# Mutating a nanobody against FAM136A

The target was Protein FAM136A from Pentapetalae, possibly a single domain of it: MDYAAGAEERMVSERVQQRLHQVNIAAKEHLSPIQDHVNFTLQQAYFKCAHECFDRRRSQDEISNCVENCSVPVVRSQQMVENEMAKFQEKLNRSLMVCQDKYETAKQQNKPGALNDLESCVDQSTQDGIKMLPHLCQRLKAAFSISN

The starting nanobody, numbered sequentially rather than by an antibody scheme, was: QVQLVESGGALVQPGGSLRLSCAASGFTSSIKAMRWYRQAPGKEREWVAAILKLGNVKTYEDSVKGRFTISRDDARNTVYLQMNSLKPEDTAVYYCAAGKGPNGVLFHNESDADHWGQGTQVTVSS

Predicted starting complex, target first:
Amino acid sequence: MDYAAGAEERMVSERVQQRLHQVNIAAKEHLSPIQDHVNFTLQQAYFKCAHECFDRRRSQDEISNCVENCSVPVVRSQQMVENEMAKFQEKLNRSLMVCQDKYETAKQQNKPGALNDLESCVDQSTQDGIKMLPHLCQRLKAAFSISN
Amino acid sequence: QVQLVESGGALVQPGGSLRLSCAASGFTSSIKAMRWYRQAPGKEREWVAAILKLGNVKTYEDSVKGRFTISRDDARNTVYLQMNSLKPEDTAVYYCAAGKGPNGVLFHNESDADHWGQGTQVTVSS
């Protein structure tokens, strides 16, 4: 059972898809230097710290514990990035859910312009999300310099 | 509760076509996005396609664009994946999943899915 959207609905669907794609691109671009810092700078610091754990005067258990402690900044930083992205995605999801709920109500009431209102709502939600990405990255940068 | 049941998997020759179905039951009004994933033997599960209630948006993984079409029948609470021009690398168990919210296309990871089907086997063999 195949359903085809009308021409107007298909055009709006394509523009909505493009807006969501733009959010994805913006998120990846803003996070790229953060992810690079974690994957290179913090990881390098971890291996330097771990290298210093090897001391003939230490037991194997002491060396293992020392190495594990060296990893805490990398692991914590990865968790922080994941947590901030999860908060961002949840907030955007809630905003877009409101757009969909308004559209469904308008469509049930046969209101004219329901598709245009949906598109405007999505545009606003995605632009607001994109505007928050620099602030998200600033919080992560602040947190990472604290962990230094 | 939402339950998802996939069907339509089969053995086909390269170049063939199949249509997979994903029937949803339970609190289906809570479903804002439906997705197809696939898992080849020995490989990680990967995203294939998604359809959102938000604007009826449809998105596809690059390797299936132009060959696969996702669609929705709201009256039957069923999502379809029409697969054309099948290749041996399409061989996998195909899963449908229901998404938490309308932006599931942003981050195509499995943690966004609330409910999963049991899967249906597609085998493309020369």
């Amino acid at each position: 059972m195949d359903y085809a959207a009308g021409a107007e609905e298909r055009m709006v669907s394509e523009r909505v898809q493009q807006r969501l794609h733009q959010v994805n691109i913006a998120a990846k671009e803003h996070l790229s230097p953060i992810q690079d810092h974690v994957n290179f700078t913090l990881q390098q610091a971890y291996f330097k710290c771990a290298h210093e754990c090897f001391d003939r005067r230490r037991s194997q258990d002491e060396i293992s514990n020392c190495v594990e402690n060296c990893s805490v900044p990398v692991v914590r930083s990865q968790q922080m990035v994941e947590n901030e992205m999860a908060k961002f995605q949840e907030k955007l999801n809630r905003s877009l859910m409101v757009c969909q709920d308004k559209y469904e109500t308008a469509k049930q009431q046969n209101k004219p312009g329901a598709l245009n209102d949906l598109e405007s709502c999505v545009d606003q939600s995605t632009q607001d999300g994109i505007k928050m990405l620099p602030h998200l990255c600033q919080r992560l940068k602040a947190a990472f310099s604290i962990s230094n | 509760q939402v339950q998802l049941v996939e069907s339509g998997g089969a053995l086909v020759q390269p170049g063939g076509s199949l249509r997979l179905s994903c029937a949803a039951s339970g609190f289906t009004s809570s479903i804002k996005a439906m997705r197809w994933y696939r898992q080849a033997p020995g490989k990680e599960r990967e995203w294939v396609a998604a359809i959102l209630k938000l604007g009826n948006v449809k998105t596809y993984e690059d390797s299936v664009k132009g060959r696969f079409t996702i669609s929705r029948d709201d009256a039957r609470n069923t999502v379809y994946l029409q697969m054309n021009s099948l290749k041996p690398e399409d061989t996998a168990v195909y899963y449908c999943a229901a998404g938490k919210g309308p932006n599931g296309v942003l981050f195509h990871n499995e943690s966004d899915a609330d409910h999963w089907g049991q899967g249906t086997q597609v085998t493309v063999s020369s």

Every structure and binding outcome described here came from computation, and none was measured.

## 1. Gly55→Ser

Gly55, in the binder's CDR2 loop, made a backbone hydrogen bond to target Ser13. With serine in its place, the design was inferior by the score to the starting sequence, which remained the incumbent. No reliable pose emerged, so a poor fit for the added hydroxyl was only a possible explanation.

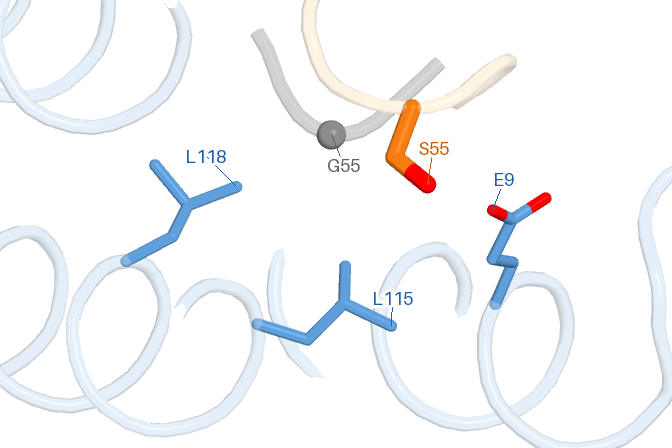
Gly55→Ser overlaid on the earlier pose near target Glu9, Leu115 and Leu118, with the old residue in gray, the new in orange and the target's in blue. In every panel, a dashed line is a polar contact in that particular model; a bond that most other predictions lack is treated as absent in the text.

## 2. Ala33→Ser/Gly101→Lys/Asn103→Gln

Binder Ala33, in CDR1, had no steady contact. In CDR3, Gly101 grazed target Asn93 and Met97, while Asn103 lay against target Gln89 and Asn93, with a backbone hydrogen bond to the latter. The design came out behind in the prediction and could not be placed with confidence. Longer side chains may have crowded CDR3, but no single mutation could be blamed.

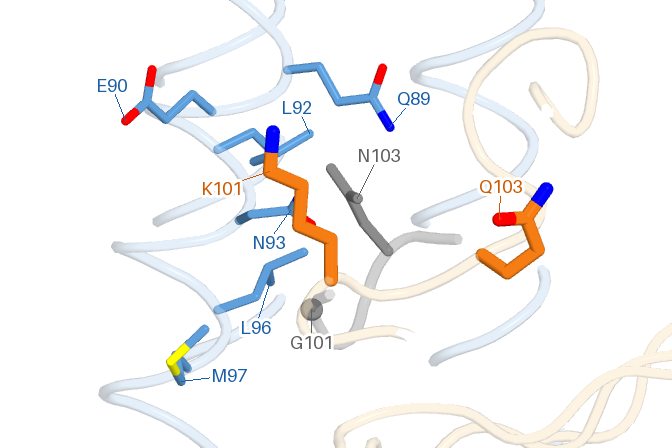
Asn103→Gln and Gly101→Lys overlaid on the earlier pose near target Gln89, Asn93 and Met97.

## 3. Asp112→Ser

Serine replaced the binder's CDR3 Asp112, which hydrogen-bonded to target Gln89. The design was about level with the incumbent by the score and was not kept. Ser112 made no lasting contact, suggesting that the lost bond contributed little.

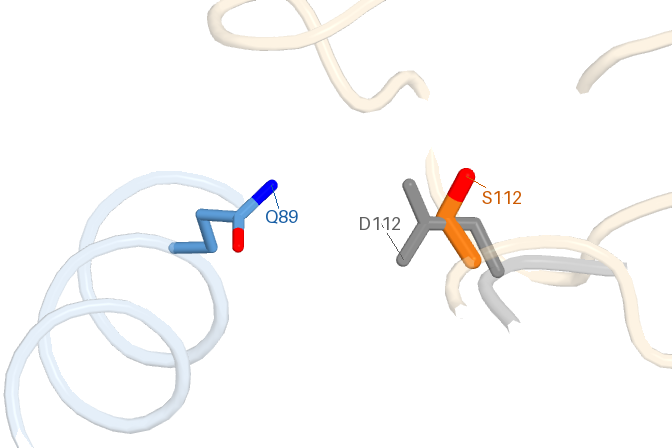
Asp112→Ser beside target Gln89.

## 4. Lys32→Ile/Leu106→Val/Asp112→Ser

In the binder, CDR1 Lys32 brushed target Met97, CDR3 Leu106 nestled against target Leu20, Val23 and Leu92, and Asp112 bonded to target Gln89. Together the mutations were predicted to destabilize the complex, and the pose was uncertain. Since Asp112→Ser alone had been neutral, suspicion fell on the other two. Valine, for instance, may have been too short to reach the hydrophobic patch.

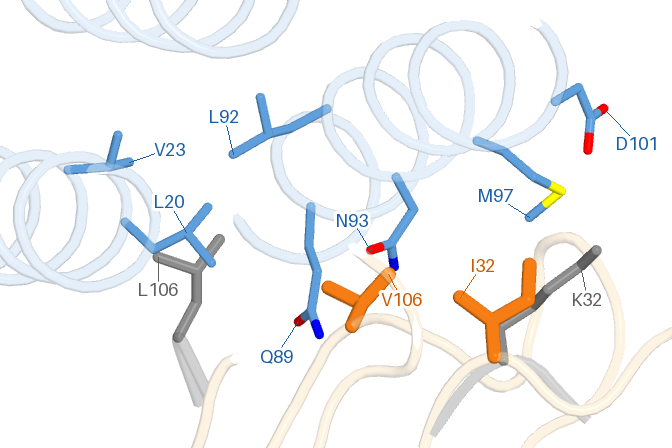
Leu106→Val and Lys32→Ile overlaid on the earlier pose near target Leu20, Val23, Leu92 and Met97.

## 5. Leu54→Val

The binder's CDR2 Leu54 sat among target Val16, Leu96, Gln100 and Val122. Shortening it to valine put the design behind the incumbent in the prediction, with no dependable pose. Valine is also hydrophobic but branches closer to the backbone, so leucine's reach and shape probably mattered.

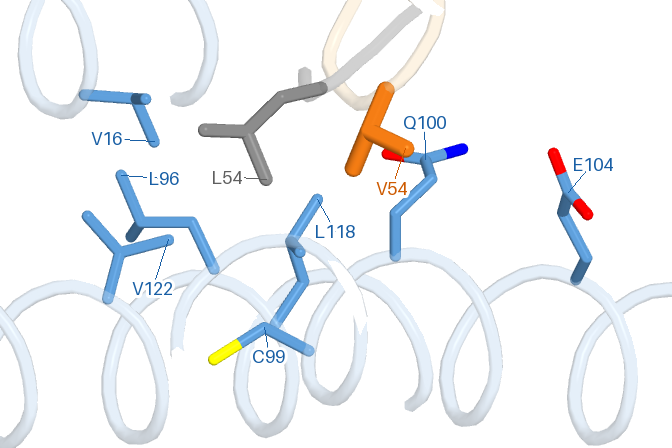
Leu54→Val overlaid on the earlier pose among target Val16, Leu96, Gln100 and Val122.

## 6. Leu106→His

Histidine replaced binder Leu106, which touched target Leu20, Val23 and Leu92. By the score this design was inferior, and its placement was unresolved. A flat, polar ring was probably a poor partner for those aliphatic side chains.

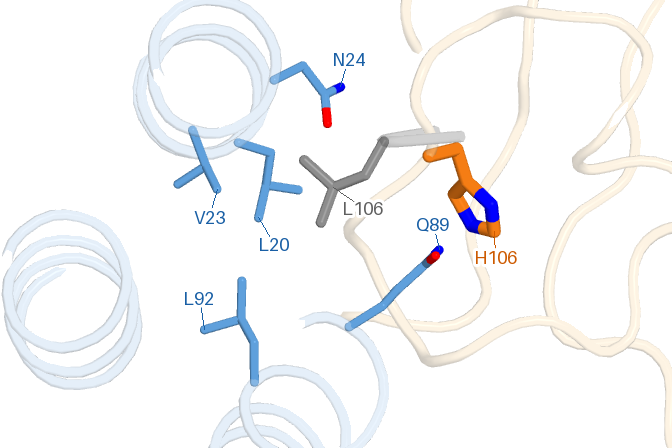
Leu106→His near target Leu20, Val23 and Leu92.

## 7. Val105→Leu

Val105, in the binder's CDR3, had no consistent contact with the target. With leucine there, the design came out far ahead in the prediction and became the incumbent.

Leu105 packed against target Asn93 and Leu96, and binder Lys32 settled onto target Met97. Some packing was lost: binder Leu54 left target Val122, binder Asn103 left target Asn93, and binder Phe107 left target Phe88. The longer side chain probably reached a helix surface that valine could not, and the scattered changes suggested that the nanobody had reseated itself.

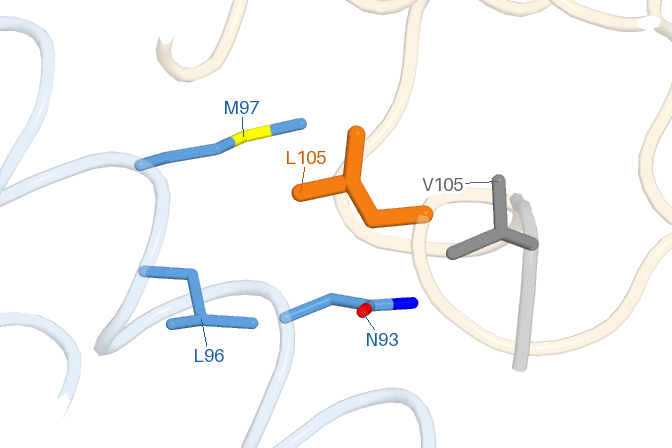
Val105→Leu near target Asn93, Leu96 and Met97, with the old binder overlaid on the new pose.

## 8. Leu106→Asn

In the new incumbent, Leu106 still lay against target Leu20, Val23 and Leu92, and had a backbone hydrogen bond to target Asn24. Mutation to asparagine was predicted to destabilize the complex. Asn106 only skimmed target Asn24, although binder Leu105 picked up target Val23. That gain apparently did not repay the lost hydrophobic packing.

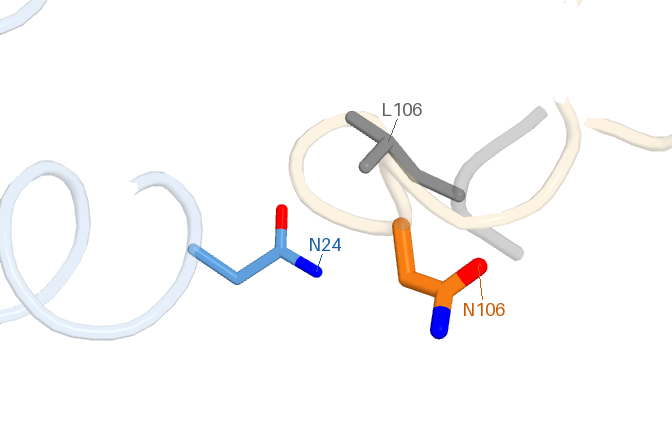
Leu106→Asn beside target Asn24, with the old binder overlaid on the new pose.

## 9. Lys32→Arg/Leu52→Ser/Leu54→His

Binder Lys32 rested on target Met97. In CDR2, Leu52 lightly touched target Leu20, and Leu54 contacted target Val16, Leu20 and Leu96. The design was far inferior by the score and gave no trustworthy pose. Making two leucines polar plausibly spoiled the hydrophobic face of CDR2, though the three effects could not be separated.

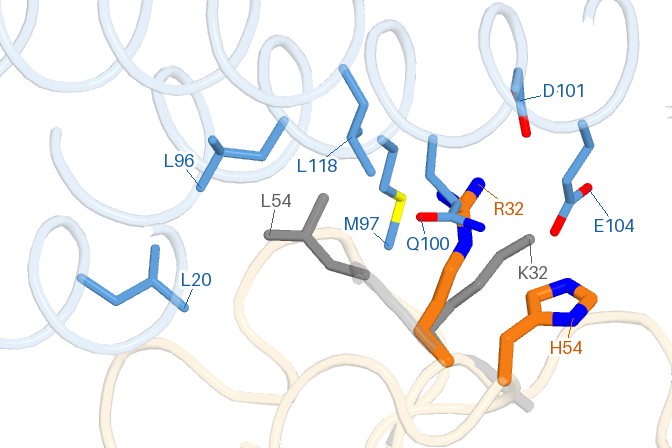
Leu54→His and Lys32→Arg overlaid on the earlier pose near target Leu20, Leu96 and Met97.

## 10. Pro102→Leu

The binder's CDR3 Pro102 lay against target Asn93, Arg94 and Met97, with a backbone hydrogen bond to the first. Leucine here left the design far behind in the prediction, without a credible pose. Proline restricts the backbone and may have held the loop in shape, or leucine may simply have been too bulky.

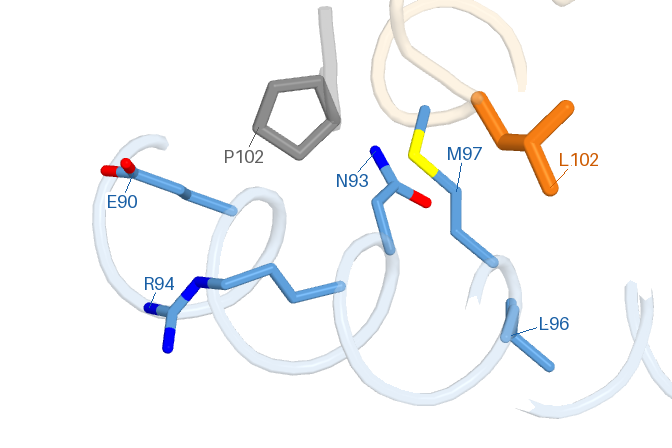
Pro102→Leu overlaid on the earlier pose near target Asn93, Arg94 and Met97.

## 11. Asn56→Pro/Leu105→Phe/Asp112→Ser

In the binder, CDR2 Asn56 made a backbone hydrogen bond to target Ser13, Leu105 touched target Asn93 and Leu96, and Asp112 bonded to target Gln89. The prediction was roughly a tie, so the incumbent stayed.

Pro56 kept the backbone bond and reached target Glu9 and Leu115, Phe105 added target Met97, and Ser112 lost contact. Binder Leu54 traded target Val16 and Leu20 for Val122, a backbone bond to target Ser13 passed from binder Gly55 to Lys58, and binder Pro102 met target Gln89. Gains and losses seemed to cancel.

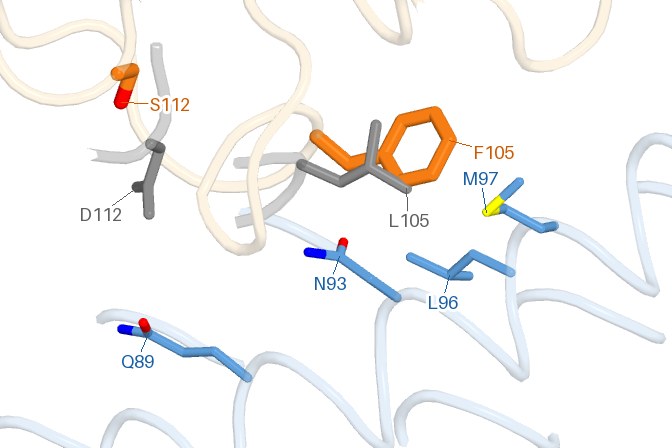
Leu105→Phe and Asp112→Ser near target Gln89, Asn93, Leu96 and Met97.

## 12. Pro102→Leu/Gly104→Ala/Phe107→Pro

Within the binder's CDR3, Pro102 engaged target Asn93, Arg94 and Met97, Gly104 grazed target Gln89 and Asn93, and Phe107 leaned on target Asn24, Met85 and Gln89. The combination was predicted to destabilize the complex greatly, and no pose was convincing. Pro102→Leu alone had already caused a large setback, so little could be learned about its companions.

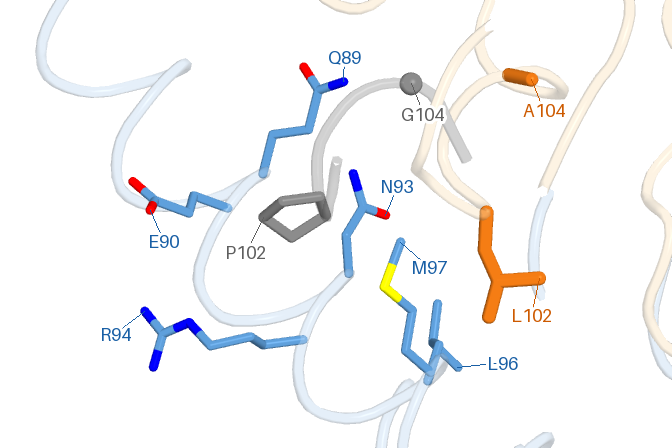
Pro102→Leu and Gly104→Ala overlaid on the earlier pose near target Gln89, Asn93, Arg94 and Met97.

## 13. Leu106→Gly

This mutation removed the binder side chain that covered target Leu20, Val23 and Leu92. The score placed the design below the incumbent. Gly106 made only glancing contact with target Asn24, while binder Asn103 gained a backbone hydrogen bond to target Asn93. The likely cost was again lost hydrophobic packing, perhaps along with a floppier loop.

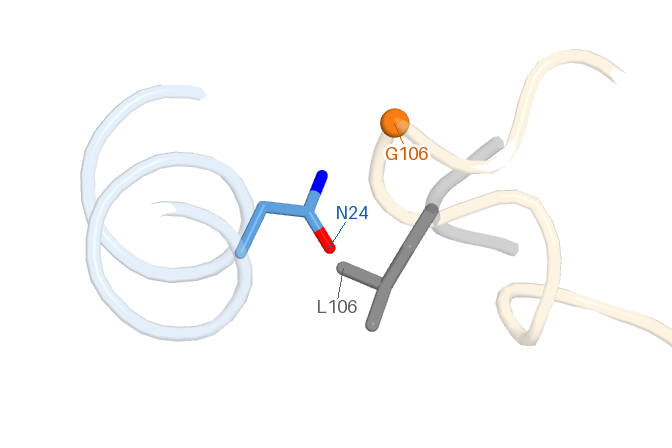
Leu106→Gly beside target Asn24, with the old binder overlaid on the new pose.

## 14. Gly55→Ala

In the incumbent, Gly55 made backbone hydrogen bonds to target Ser13 and Gln100. The alanine design was superior by the score and took over as incumbent, carrying Val105→Leu with it.

Ala55 kept both bonds and added packing against target Val16, while binder Leu106 lost its packing with target Val23. A methyl group probably suited this small nonpolar spot. Serine's polarity could explain the contrast with design 1, although that design also lacked Leu105.

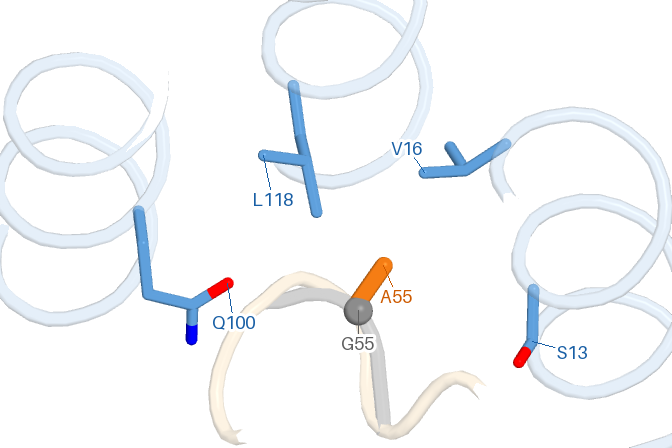
Gly55→Ala near target Ser13, Val16, Gln100 and Leu118.

## 15. Gly104→Ala/Leu106→Asn/Phe107→Pro

As modelled in this incumbent, all three CDR3 residues made only faint contact: Gly104 with target Gln89, Leu106 with target Asn24, and Phe107 with target Met85 and Gln89. The design came out ahead in the prediction and became the incumbent.

Ala104 packed against target Leu20 and Val23 and made a backbone hydrogen bond to target Asn24. Asn106 made one to target Gln89, and Pro107 just brushed target Asn24. Binder Asn103 gained packing with target Gln89 and a backbone bond to target Asn93, and binder Leu105 reached target Met85.

The loop appeared to have shifted, with Ala104 taking over much of the patch once covered by binder Leu106. That would explain why asparagine was tolerated here but not in design 8, although the credit belonged to the three mutations together.

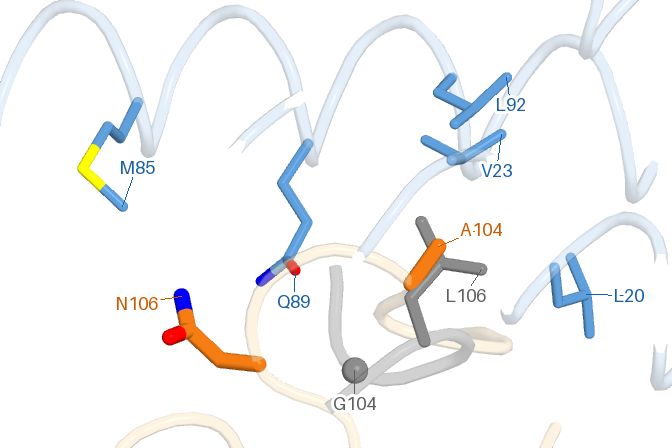
Gly104→Ala and Leu106→Asn near target Leu20, Val23, Met85 and Gln89, with the old binder overlaid on the new pose.

## What the predictions favored

Design 15 was the best overall, far superior to the start by the score and with a confidently predicted interface. It carried Gly55→Ala/Gly104→Ala/Val105→Leu/Leu106→Asn/Phe107→Pro.

Its sequence was: QVQLVESGGALVQPGGSLRLSCAASGFTSSIKAMRWYRQAPGKEREWVAAILKLANVKTYEDSVKGRFTISRDDARNTVYLQMNSLKPEDTAVYYCAAGKGPNALNPHNESDADHWGQGTQVTVSS

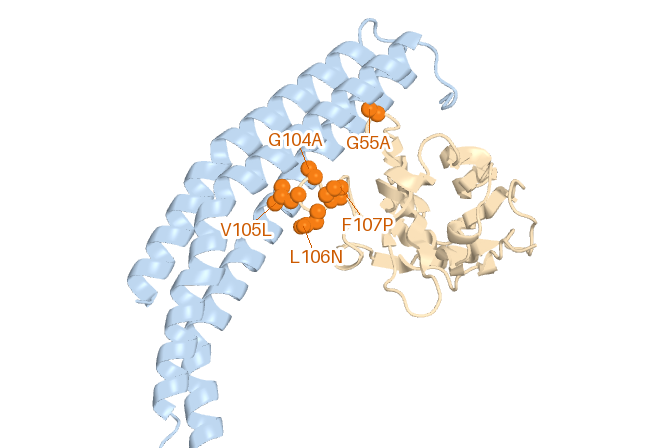
The whole final complex, with the target pale blue, the binder pale orange and side chains that differ from the start as orange spheres.

The predictions favored nonpolar side chains fitted against the target's helices and flanked by backbone hydrogen bonds. In CDR2, that meant leucine at 54 against target Val16, Leu20 and Leu96, and a small alanine at 55. Binder Asn56, Val57 and Thr59 lined the target stretch from Ser13 to Gln17. Binder Lys32 and Lys53 rested on target Met97, and Lys53, which was never mutated, formed a salt bridge with target Glu104.

In CDR3, they favored proline at 102, with Asn103 bonded to target Asn93, and a hydrophobic residue larger than valine at 105, where leucine finally met target Ala27, Met85, Phe88 and Gln89. The patch around target Leu20 and Val23 seemed to need nonpolar cover, from either binder Leu106 or Ala104 in the remodelled loop. The hydrogen bond from binder Asp112 appeared dispensable.

The predictions argued against valine at binder position 54, serine at 55, leucine at 102, the combination that made 52 and 54 polar, and removing Leu106 without otherwise covering its patch.